# Reading the interface between a minibinder and CheW

Target, the chemotaxis protein CheW from Cytophagales: METASVSGAYLTFLLGDEKFAVHVDNVQEVVELNQITKVPNTPDYMLGIINLRGRVLPLLDTRLKLGLPAGERTSKNRILILEIAEADEKTIQIGAIVDVAREVVEINMQQIQKPADIDSYRHSTPVTGIVNNQGDITMIIDINKVFSTADISIVNEF

Starting design, a minibinder of 76 residues: MPSDWELIGVLKLFQVLPPKKLAKIARLLRLAMKSNQPRDIAVTTRVRYEYEGDRPYYRIEAWKRPMTPAELEAAQ

Predicted structure:
Amino acid sequence: METASVSGAYLTFLLGDEKFAVHVDNVQEVVELNQITKVPNTPDYMLGIINLRGRVLPLLDTRLKLGLPAGERTSKNRILILEIAEADEKTIQIGAIVDVAREVVEINMQQIQKPADIDSYRHSTPVTGIVNNQGDITMIIDINKVFSTADISIVNEF
Amino acid sequence: MPSDWELIGVLKLFQVLPPKKLAKIARLLRLAMKSNQPRDIAVTTRVRYEYEGDRPYYRIEAWKRPMTPAELEAAQ
């Protein structure tokens, strides 16, 4: 059974030199890096908390969650405000740092190639599809597989 | 668009969308495209309803121009 991504509008972004896409339904906003309040005794990918117009949100490093190097902070870094699924159809919001927010594109499911099927132990990988536009590769991700409720349980206690 | 604006992106959406979702998509496009510009460049989006043959779609255009002196002062 093929894993199908949904046709629709996707926000594209870079982590390092790699291009990724996430469905816009999971993205509430794109904002600039702001003051980060560090939270002690947290994993490296938990950068701290941020204040977005009075709301306190955890800030997570998308690069580190995907096993990529964090790199140096630049003026092009952006925070994607994402909605993450929680139990019982609830959602919570997090901030996810990316290297560059690029654009919004329409992706039809006919353009989407499934990731390599040979490696079945990777069926839980966050990359759910690949779009190849004349050698320009975009990896479609499921943010609920990148970020889990365990990643954010520390902030929920505050 | 006035002559000092330059088109930098076009998104075509062939879906039927609620106005609030369409506005959100246009906002996300504007914010993403702005992030790719130098700080002294203004970016905006414009939504049009158009046809490709008999098939209607929303055309969301992203445009840029240099910021005015007032805009630059406000952005500091």
């Amino acid at each position: 059974m093929e894993t199908a991504s949904v046709s629709g509008a996707y926000l594209t972004f870079l982590l390092g030199d790699e291009k990724f896409a996430v469905h816009v339904d999971n993205v509430q906003e794109v904002v600039e890096l702001n003051q980060i309040t560090k939270v002690p005794n947290t994993p490296d990918y938990m950068l701290g908390i941020i204040n977005l117009r009075g709301r306190v949100l955890p800030l997570l490093d998308t690069r580190l969650k995907l096993g990529l190097p964090a790199g140096e902070r630049t003026s092009k870094n952006r925070i994607l405000i994402l909605e993450i699924a929680e139990a019982d159809e609830k959602t919570i919001q997090i901030g996810a740092i990316v290297d560059v927010a690029r654009e919004v594109v329409e992706i039809n499911m006919q353009q989407i190639q499934k990731p390599a099927d040979i490696d079945s132990y990777r069926h839980s990988t966050p990359v759910t599809g690949i779009v190849n536009n004349q050698g320009d590769i975009t990896m479609i991700i499921d943010i609920n597989k990148v970020f889990s409720t365990a990643d954010i349980s520390i902030v929920n206690e505050f | 668009m006035p002559s000092d604006w330059e088109l930098i992106g076009v998104l075509k959406l062939f879906q039927v969308l609620p106005p609030k979702k369409l506005a959100k998509i246009a906002r996300l496009l504007r914010l993403a495209m702005k992030s790719n510009q130098p700080r002294d460049i203004a970016v905006t989006t414009r939504v049009r309803y158009e046809y490709e043959g008999d098939r209607p779609y929303y055309r969301i255009e992203a445009w840029k121009r240099p910021m005015t002196p007032a805009e630059l002062e406000a952005a500091q």

The site is mostly β-strand. The target's G8 and A9, its stretch from V24 to V30 and its strand from V100 to E106 present small hydrophobic side chains and accessible backbone, with charged residues among them.

The binder lays its first helix across this surface. Its I25, L28, L29, L31 and A32 supply much of the packing, with L28 resting against target V24, V27 and E29. Binder K21 forms a salt bridge with target D25, while binder K24, R27, S35 and N36 hydrogen-bond to the target's backbone. Alongside the helix, L11 and L13 of the binder's first strand cover target V104 to E106.

All the structures and binding outcomes described here are computational predictions, with no measurement behind them. Each candidate is compared with the reference, meaning the best design up to that point.

## The helix and its flanking loops

We begin with N36→Q, at the C-terminal end of the binder helix, where asparagine hydrogen-bonds to the backbone of target A101 and R102. Computed binding goes up, and this candidate becomes the reference. Glutamine keeps the bond to R102, gives up the one to A101, and packs against target V100 and R102. Elsewhere, backbone hydrogen bonds appear from binder F14 to target E106 and from binder S35 to target R78, while binder A32 loses touch with target R102 and E103. The extra methylene probably lets the side chain lie along the surface while its amide still reaches the backbone.

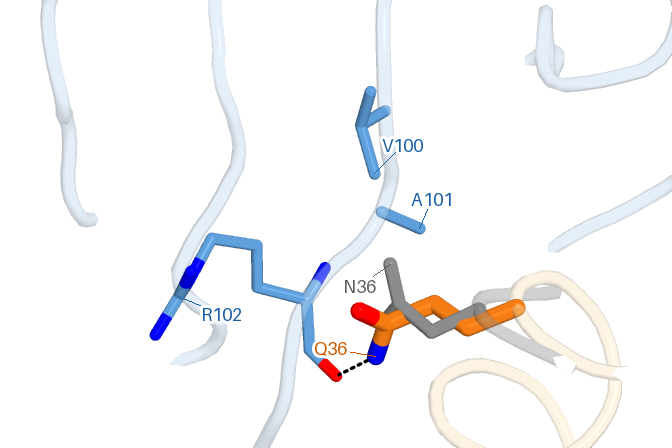
Binder N36→Q beside target V100, A101 and R102, with the old side chain in gray, the new one in orange and target residues in blue. Here and below, any dashes link polar atoms that lie close in one sampled model; the text goes by what most predictions agree on, which may be fewer bonds.

With Q36 carried forward, L31→I swaps the helix leucine that sits against target V30 for its isomer. Computed binding drops sharply, and the binder can no longer be placed reliably. Since size and hydrophobicity hardly change, shape is the likely issue. Isoleucine branches next to the backbone, which suits a helix less well and may spoil the fit against V30.

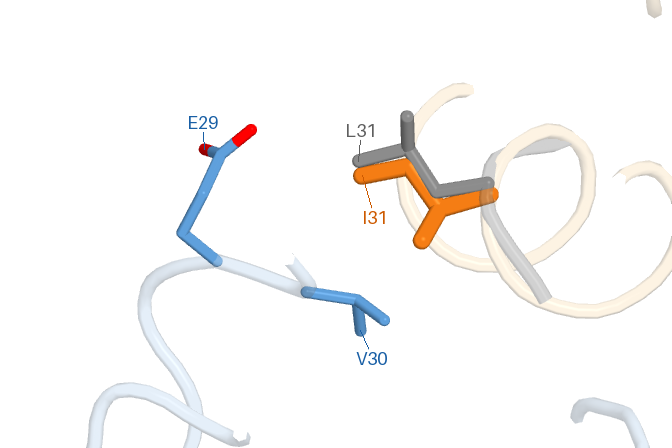
Binder L31→I near target E29 and V30.

I25→K puts a lysine where the binder's isoleucine packs against target A9 and V24. This candidate is inferior by the score. The binder docks differently, and the lysine finds no lasting partner on the target. That small nonpolar patch presumably offers nothing to repay the cost of burying a charge.

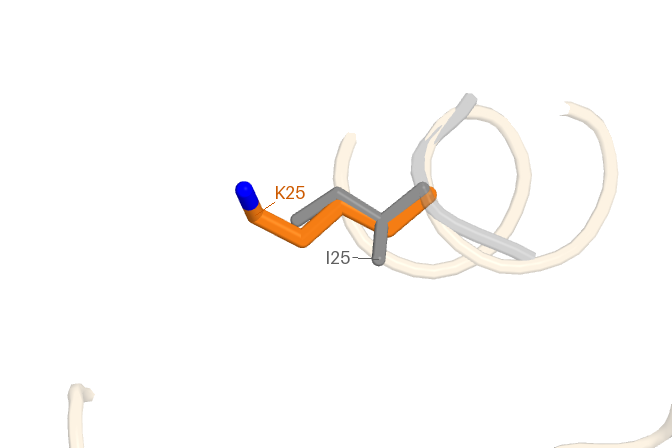
The old and new side chains of binder I25→K.

In the loop after the helix, binder R39 makes a salt bridge with target E32. With R39→Y, computed binding falls a long way, and no dependable model of the complex emerges. Tyrosine cannot replace the positive charge, which suggests that this ion pair matters despite its peripheral position.

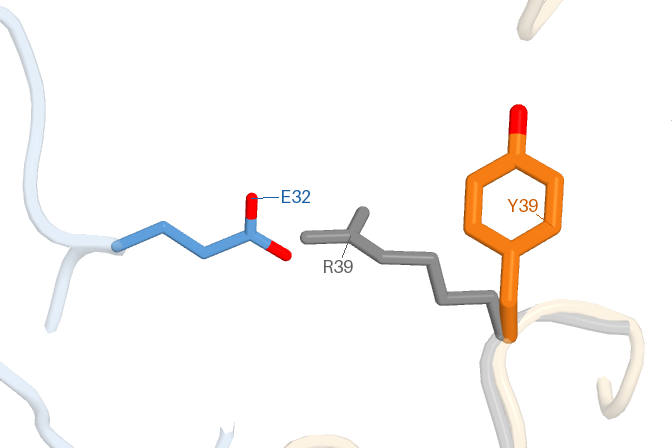
Binder R39→Y with target E32.

Back on the helix, I25→W offers target A9 and V24 a large aromatic ring in place of isoleucine. The candidate is far inferior by the score, and its docking is uncertain. Hydrophobicity alone seems insufficient here, as the indole is probably too bulky to let the helix settle.

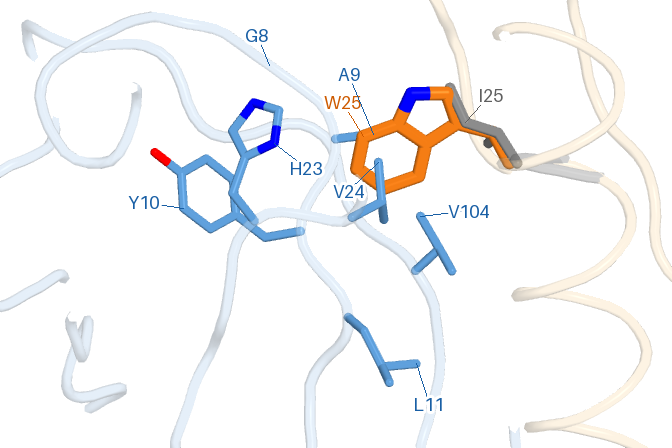
Binder I25→W among target residues including A9, L11, V24 and V104.

F14→Y adds a hydroxyl to a residue in the loop after the binder's first strand, whose backbone hydrogen-bonds to target E106. Computed binding goes down. Tyrosine retains that bond, and binder A32 even regains its contact with target E103, so the contacts do not explain the loss.

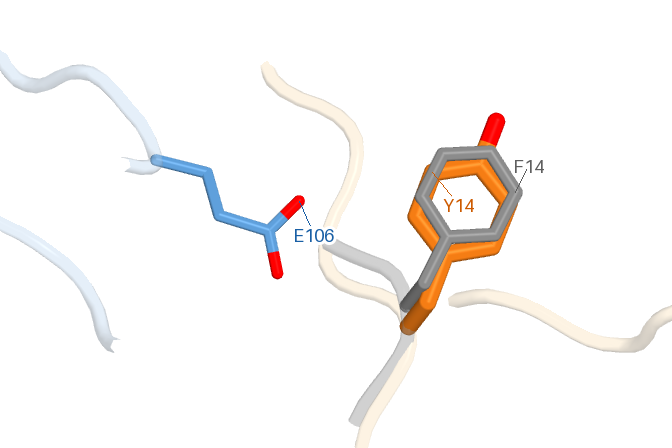
Binder F14→Y next to target E106.

## Along the helix face

L31→R replaces the binder leucine on target V30 with a long, charged side chain. By the score it is much inferior, and the prediction settles on no clear binding mode. Arginine is comfortable in helices, so helix propensity alone cannot account for both this result and the isoleucine one. A close nonpolar fit between leucine and V30 could.

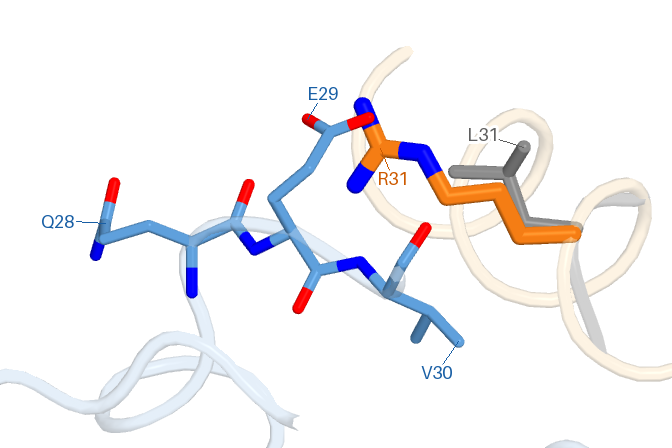
Binder L31→R beside target Q28, E29 and V30.

Binder K24 hydrogen-bonds to the backbone of target V24 and V27, and K24→Y exchanges its amine for a phenol. Computed binding goes down steeply, leaving no trustworthy arrangement to inspect. A lysine tip can donate to neighboring carbonyls at once, something a rigid ring with a hydroxyl is unlikely to reproduce.

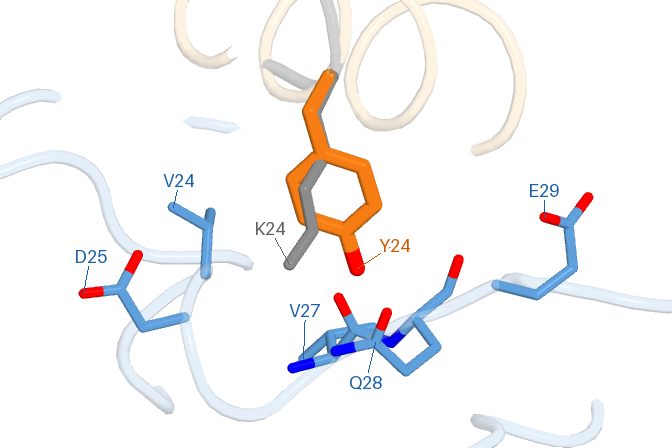
Binder K24→Y with target V24, D25, V27, Q28 and E29.

K24→R presents a different positive group to the same backbone at target V24 and V27. The candidate is far inferior by the score and cannot be docked with any certainty. Charge is apparently not enough. The broad, flat guanidinium may be unable to sit where the compact amine does.

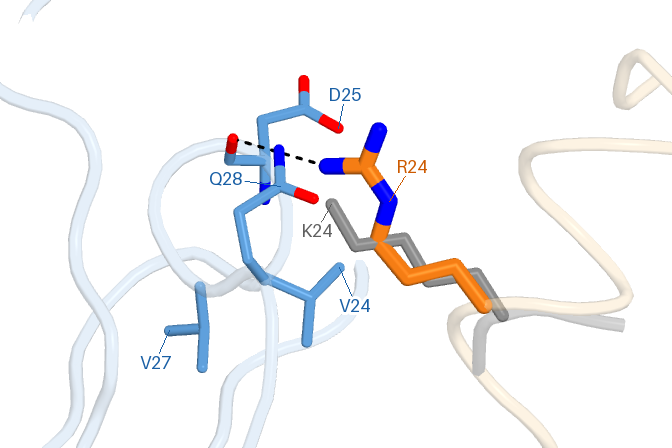
Binder K24→R with target V24, D25, V27 and Q28.

I25→S makes the binder side chain facing target A9 and V24 small and polar. There is a large fall in computed binding, and the binder's position becomes unclear. Serine probably leaves the patch uncovered. Taken with lysine and tryptophan, it points to a need for a nonpolar side chain of moderate size.

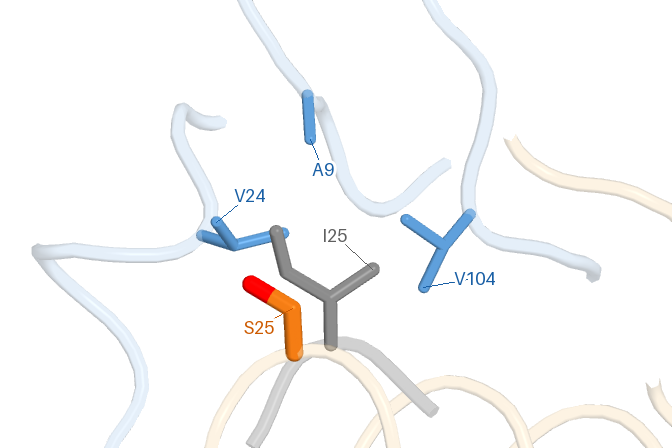
Binder I25→S near target A9, V24 and V104.

A32→G removes the methyl group that the binder rests on target A101. This proves greatly inferior by the score, with no well-defined complex. Glycine both takes away packing surface and tends to loosen a helix, and either effect could be responsible.

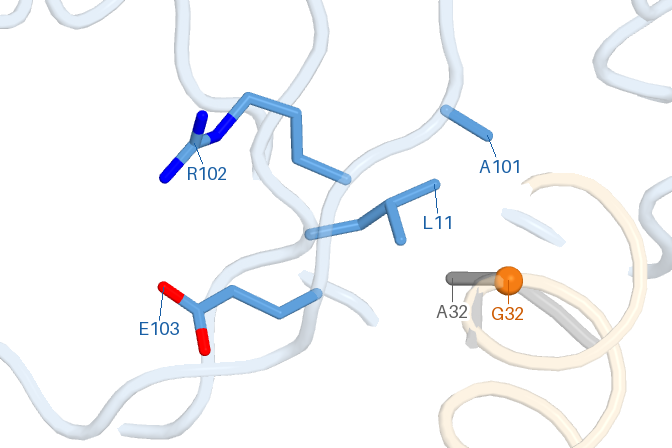
Binder A32→G with target L11, A101, R102 and E103.

Binder L29 lies against target E103 and V104, and L29→Y puts an aromatic ring there. Computed binding declines heavily, and the modelled placement is unreliable. The longer, flatter side chain may not fit between the helix and the target strand.

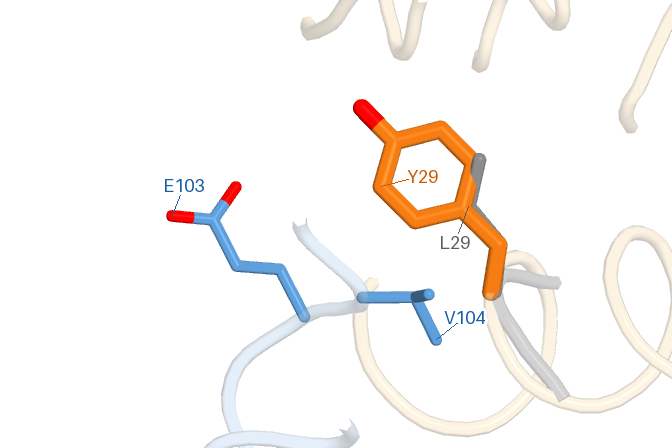
Binder L29→Y beside target E103 and V104.

S35→E alters a binder serine that hydrogen-bonds to the backbone of target A101, touches target R78 and bonds to that arginine through its own backbone. The candidate is inferior by a wide margin in the score, and no convincing docking is found. Although glutamate could in principle pair with R78, the position seems to need a short side chain that can donate a hydrogen bond, and glutamate offers neither property.

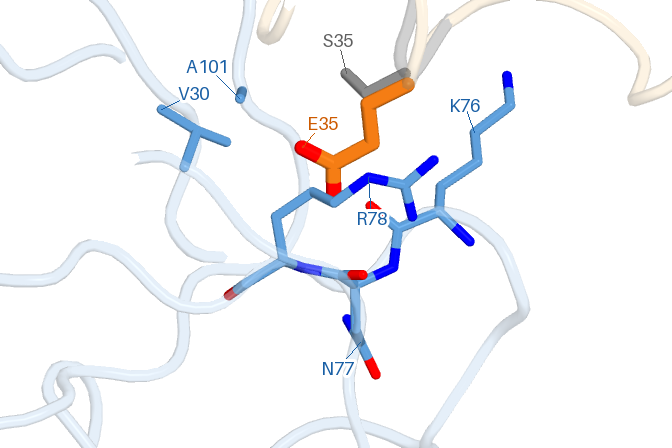
Binder S35→E among target V30, K76, N77, R78 and A101.

## From the connecting loop into the helix

P18→S lies in the loop leading into the binder helix, where the proline has no persistent contact with the target. Computed binding goes up substantially, and the reference now carries N36→Q + P18→S. Serine makes no persistent contact either, and the only interface difference is that binder Q36 stops packing against target V100. The contacts therefore do not account for the gain. One possibility is that a freer loop lets the strand and helix seat themselves better.

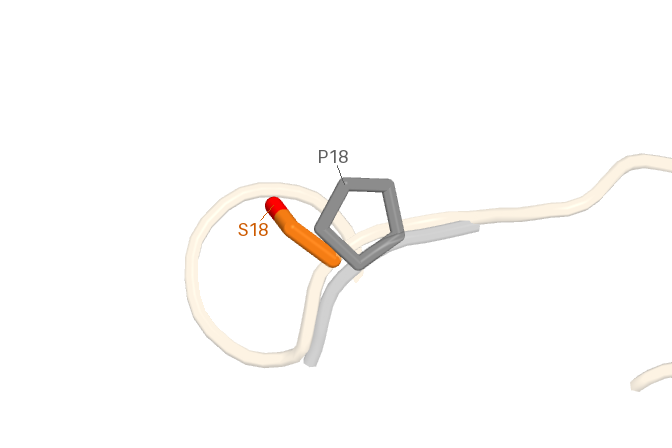
The old and new side chains of binder P18→S.

In the same loop, Q15→R replaces a glutamine that leans on target G8. The candidate is about level by the score, so the reference keeps Q15. Arginine forms a salt bridge with target E106, and binder A32 picks up target R102. However, binder F14 loses its backbone bond to E106 and binder I25 comes away from target V24. The gains and losses plausibly cancel.

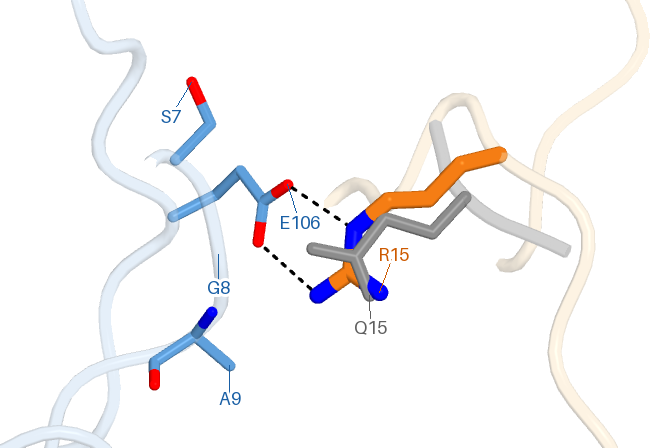
Binder Q15→R with target S7, G8, A9 and E106.

L31→T sets a smaller, partly polar residue where the helix leucine meets target V30. Computed binding is much lower, and the binder has no secure position. Threonine is β-branched like isoleucine and offers less nonpolar surface. All three replacements are consistent with V30 being best served by leucine's particular reach and shape.

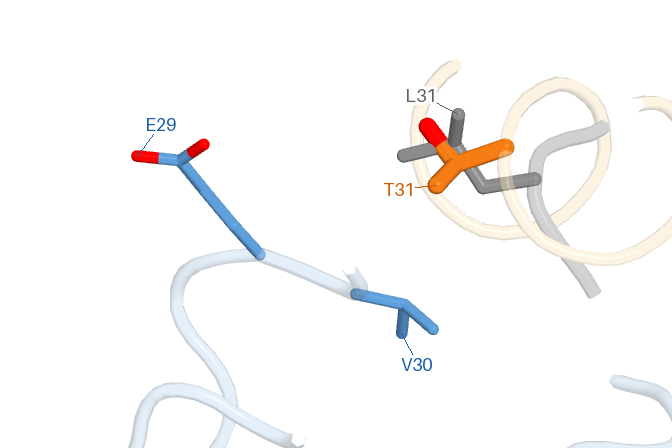
Binder L31→T near target E29 and V30.

## The first strand and the neighboring helix

G9→N adds a side chain to the binder's first strand, at a glycine that makes no sustained contact with the target. The candidate is superior by the score, and N9 joins S18 and Q36 in the reference. The asparagine hydrogen-bonds to target E103, while binder Q36 recovers its packing on target V100 and gains a bond to the backbone of target A101. The new polar contact probably helps, and replacing glycine may also steady the strand.

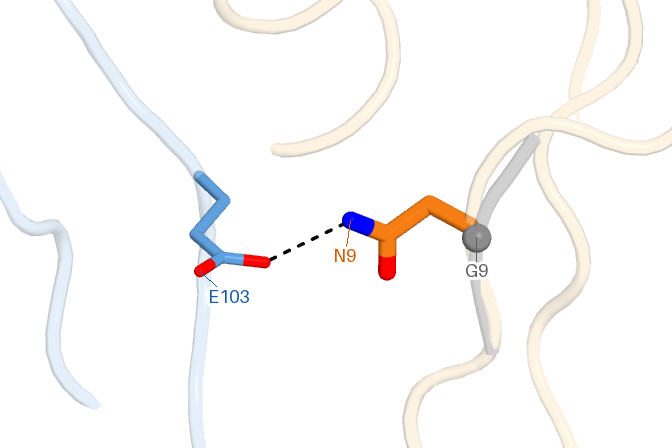
Binder G9→N with target E103.

Two residues along, L11→Y changes the binder leucine that covers target V104 and V105. Computed binding goes down markedly. Tyrosine turns instead to target E103, packing against it and hydrogen-bonding to it. Binder N9 loses its bond to E103 and binder Q15 loses one to target E106, although binder I25 gains contact with target V104. The tyrosine appears to abandon useful hydrophobic packing and compete for a partner that N9 already serves.

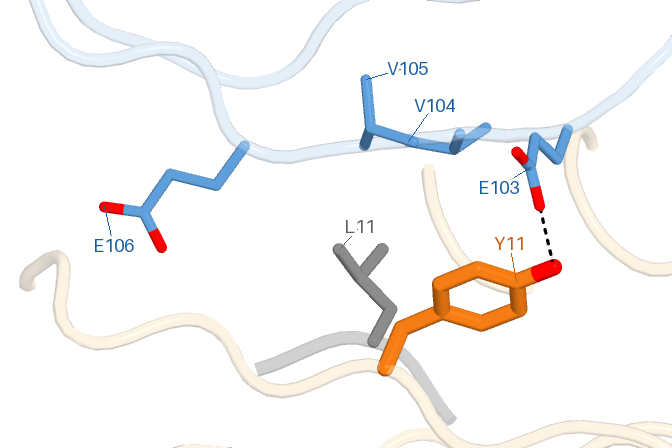
Binder L11→Y along target E103, V104, V105 and E106.

On the helix, K24→I puts a branched hydrocarbon in place of the lysine that bonds to the backbone of target V24 and V27. The candidate is far inferior by the score, without a credible bound arrangement. Isoleucine's side chain cannot make those bonds. Together with tyrosine and arginine, it suggests that the position depends on a small amine at the end of a flexible arm.

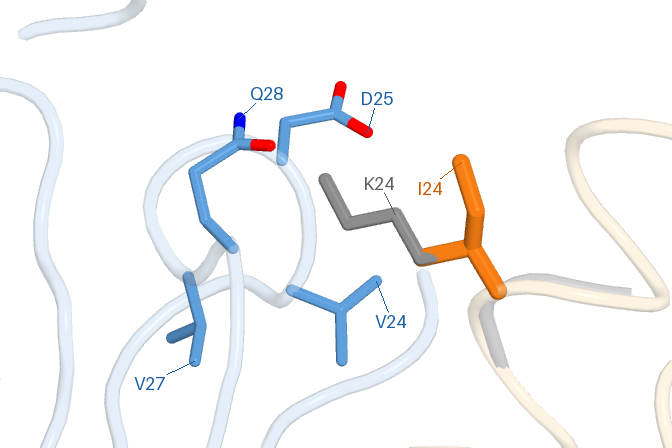
Binder K24→I beside target V24, D25, V27 and Q28.

## The whole interface

The best design carries G9→N + P18→S + N36→Q. It is far superior to the starting design by the score, and its interface is predicted with confidence.

Final sequence: MPSDWELINVLKLFQVLSPKKLAKIARLLRLAMKSQQPRDIAVTTRVRYEYEGDRPYYRIEAWKRPMTPAELEAAQ

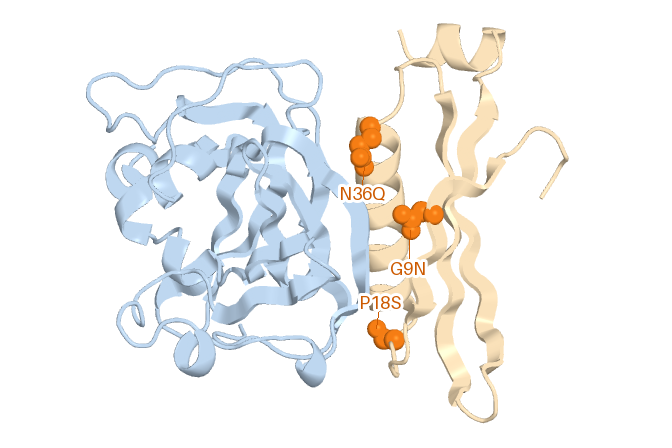
The final complex, with the target in pale blue, the binder in pale orange and the side chains that differ from the start as orange spheres.

Against this face of CheW, the predictions favor a helix with closely fitted aliphatic side chains. Binder I25 belongs over target A9 and V24, binder L29 over target E103 and V104, binder L31 on target V30, and the small binder A32 on target A101. On the adjoining strand, binder L11 extends this packing to target V104 and V105. Binder L13, K21, R27 and L28 also contact the target in the final model, but no change tests their importance.

Around that core, the predictions favor polar groups of just the length to reach the target's backbone: lysine at binder position 24, serine at 35 and glutamine at 36. At the edges they prefer binder N9 for target E103 and binder R39 for target E32. In the binder's connecting loop they prefer serine to proline at 18 and phenylalanine to tyrosine at 14, for reasons the contacts leave open.

The predictions argue against putting aromatic bulk, charge or small polar groups at the tested packing positions, and against glycine at binder position 32. Even conservative swaps at binder K24 and L31 are costly in computed binding, and a new salt bridge may bring nothing if existing contacts give way. What they favor is keeping the fitted core intact and refining its borders.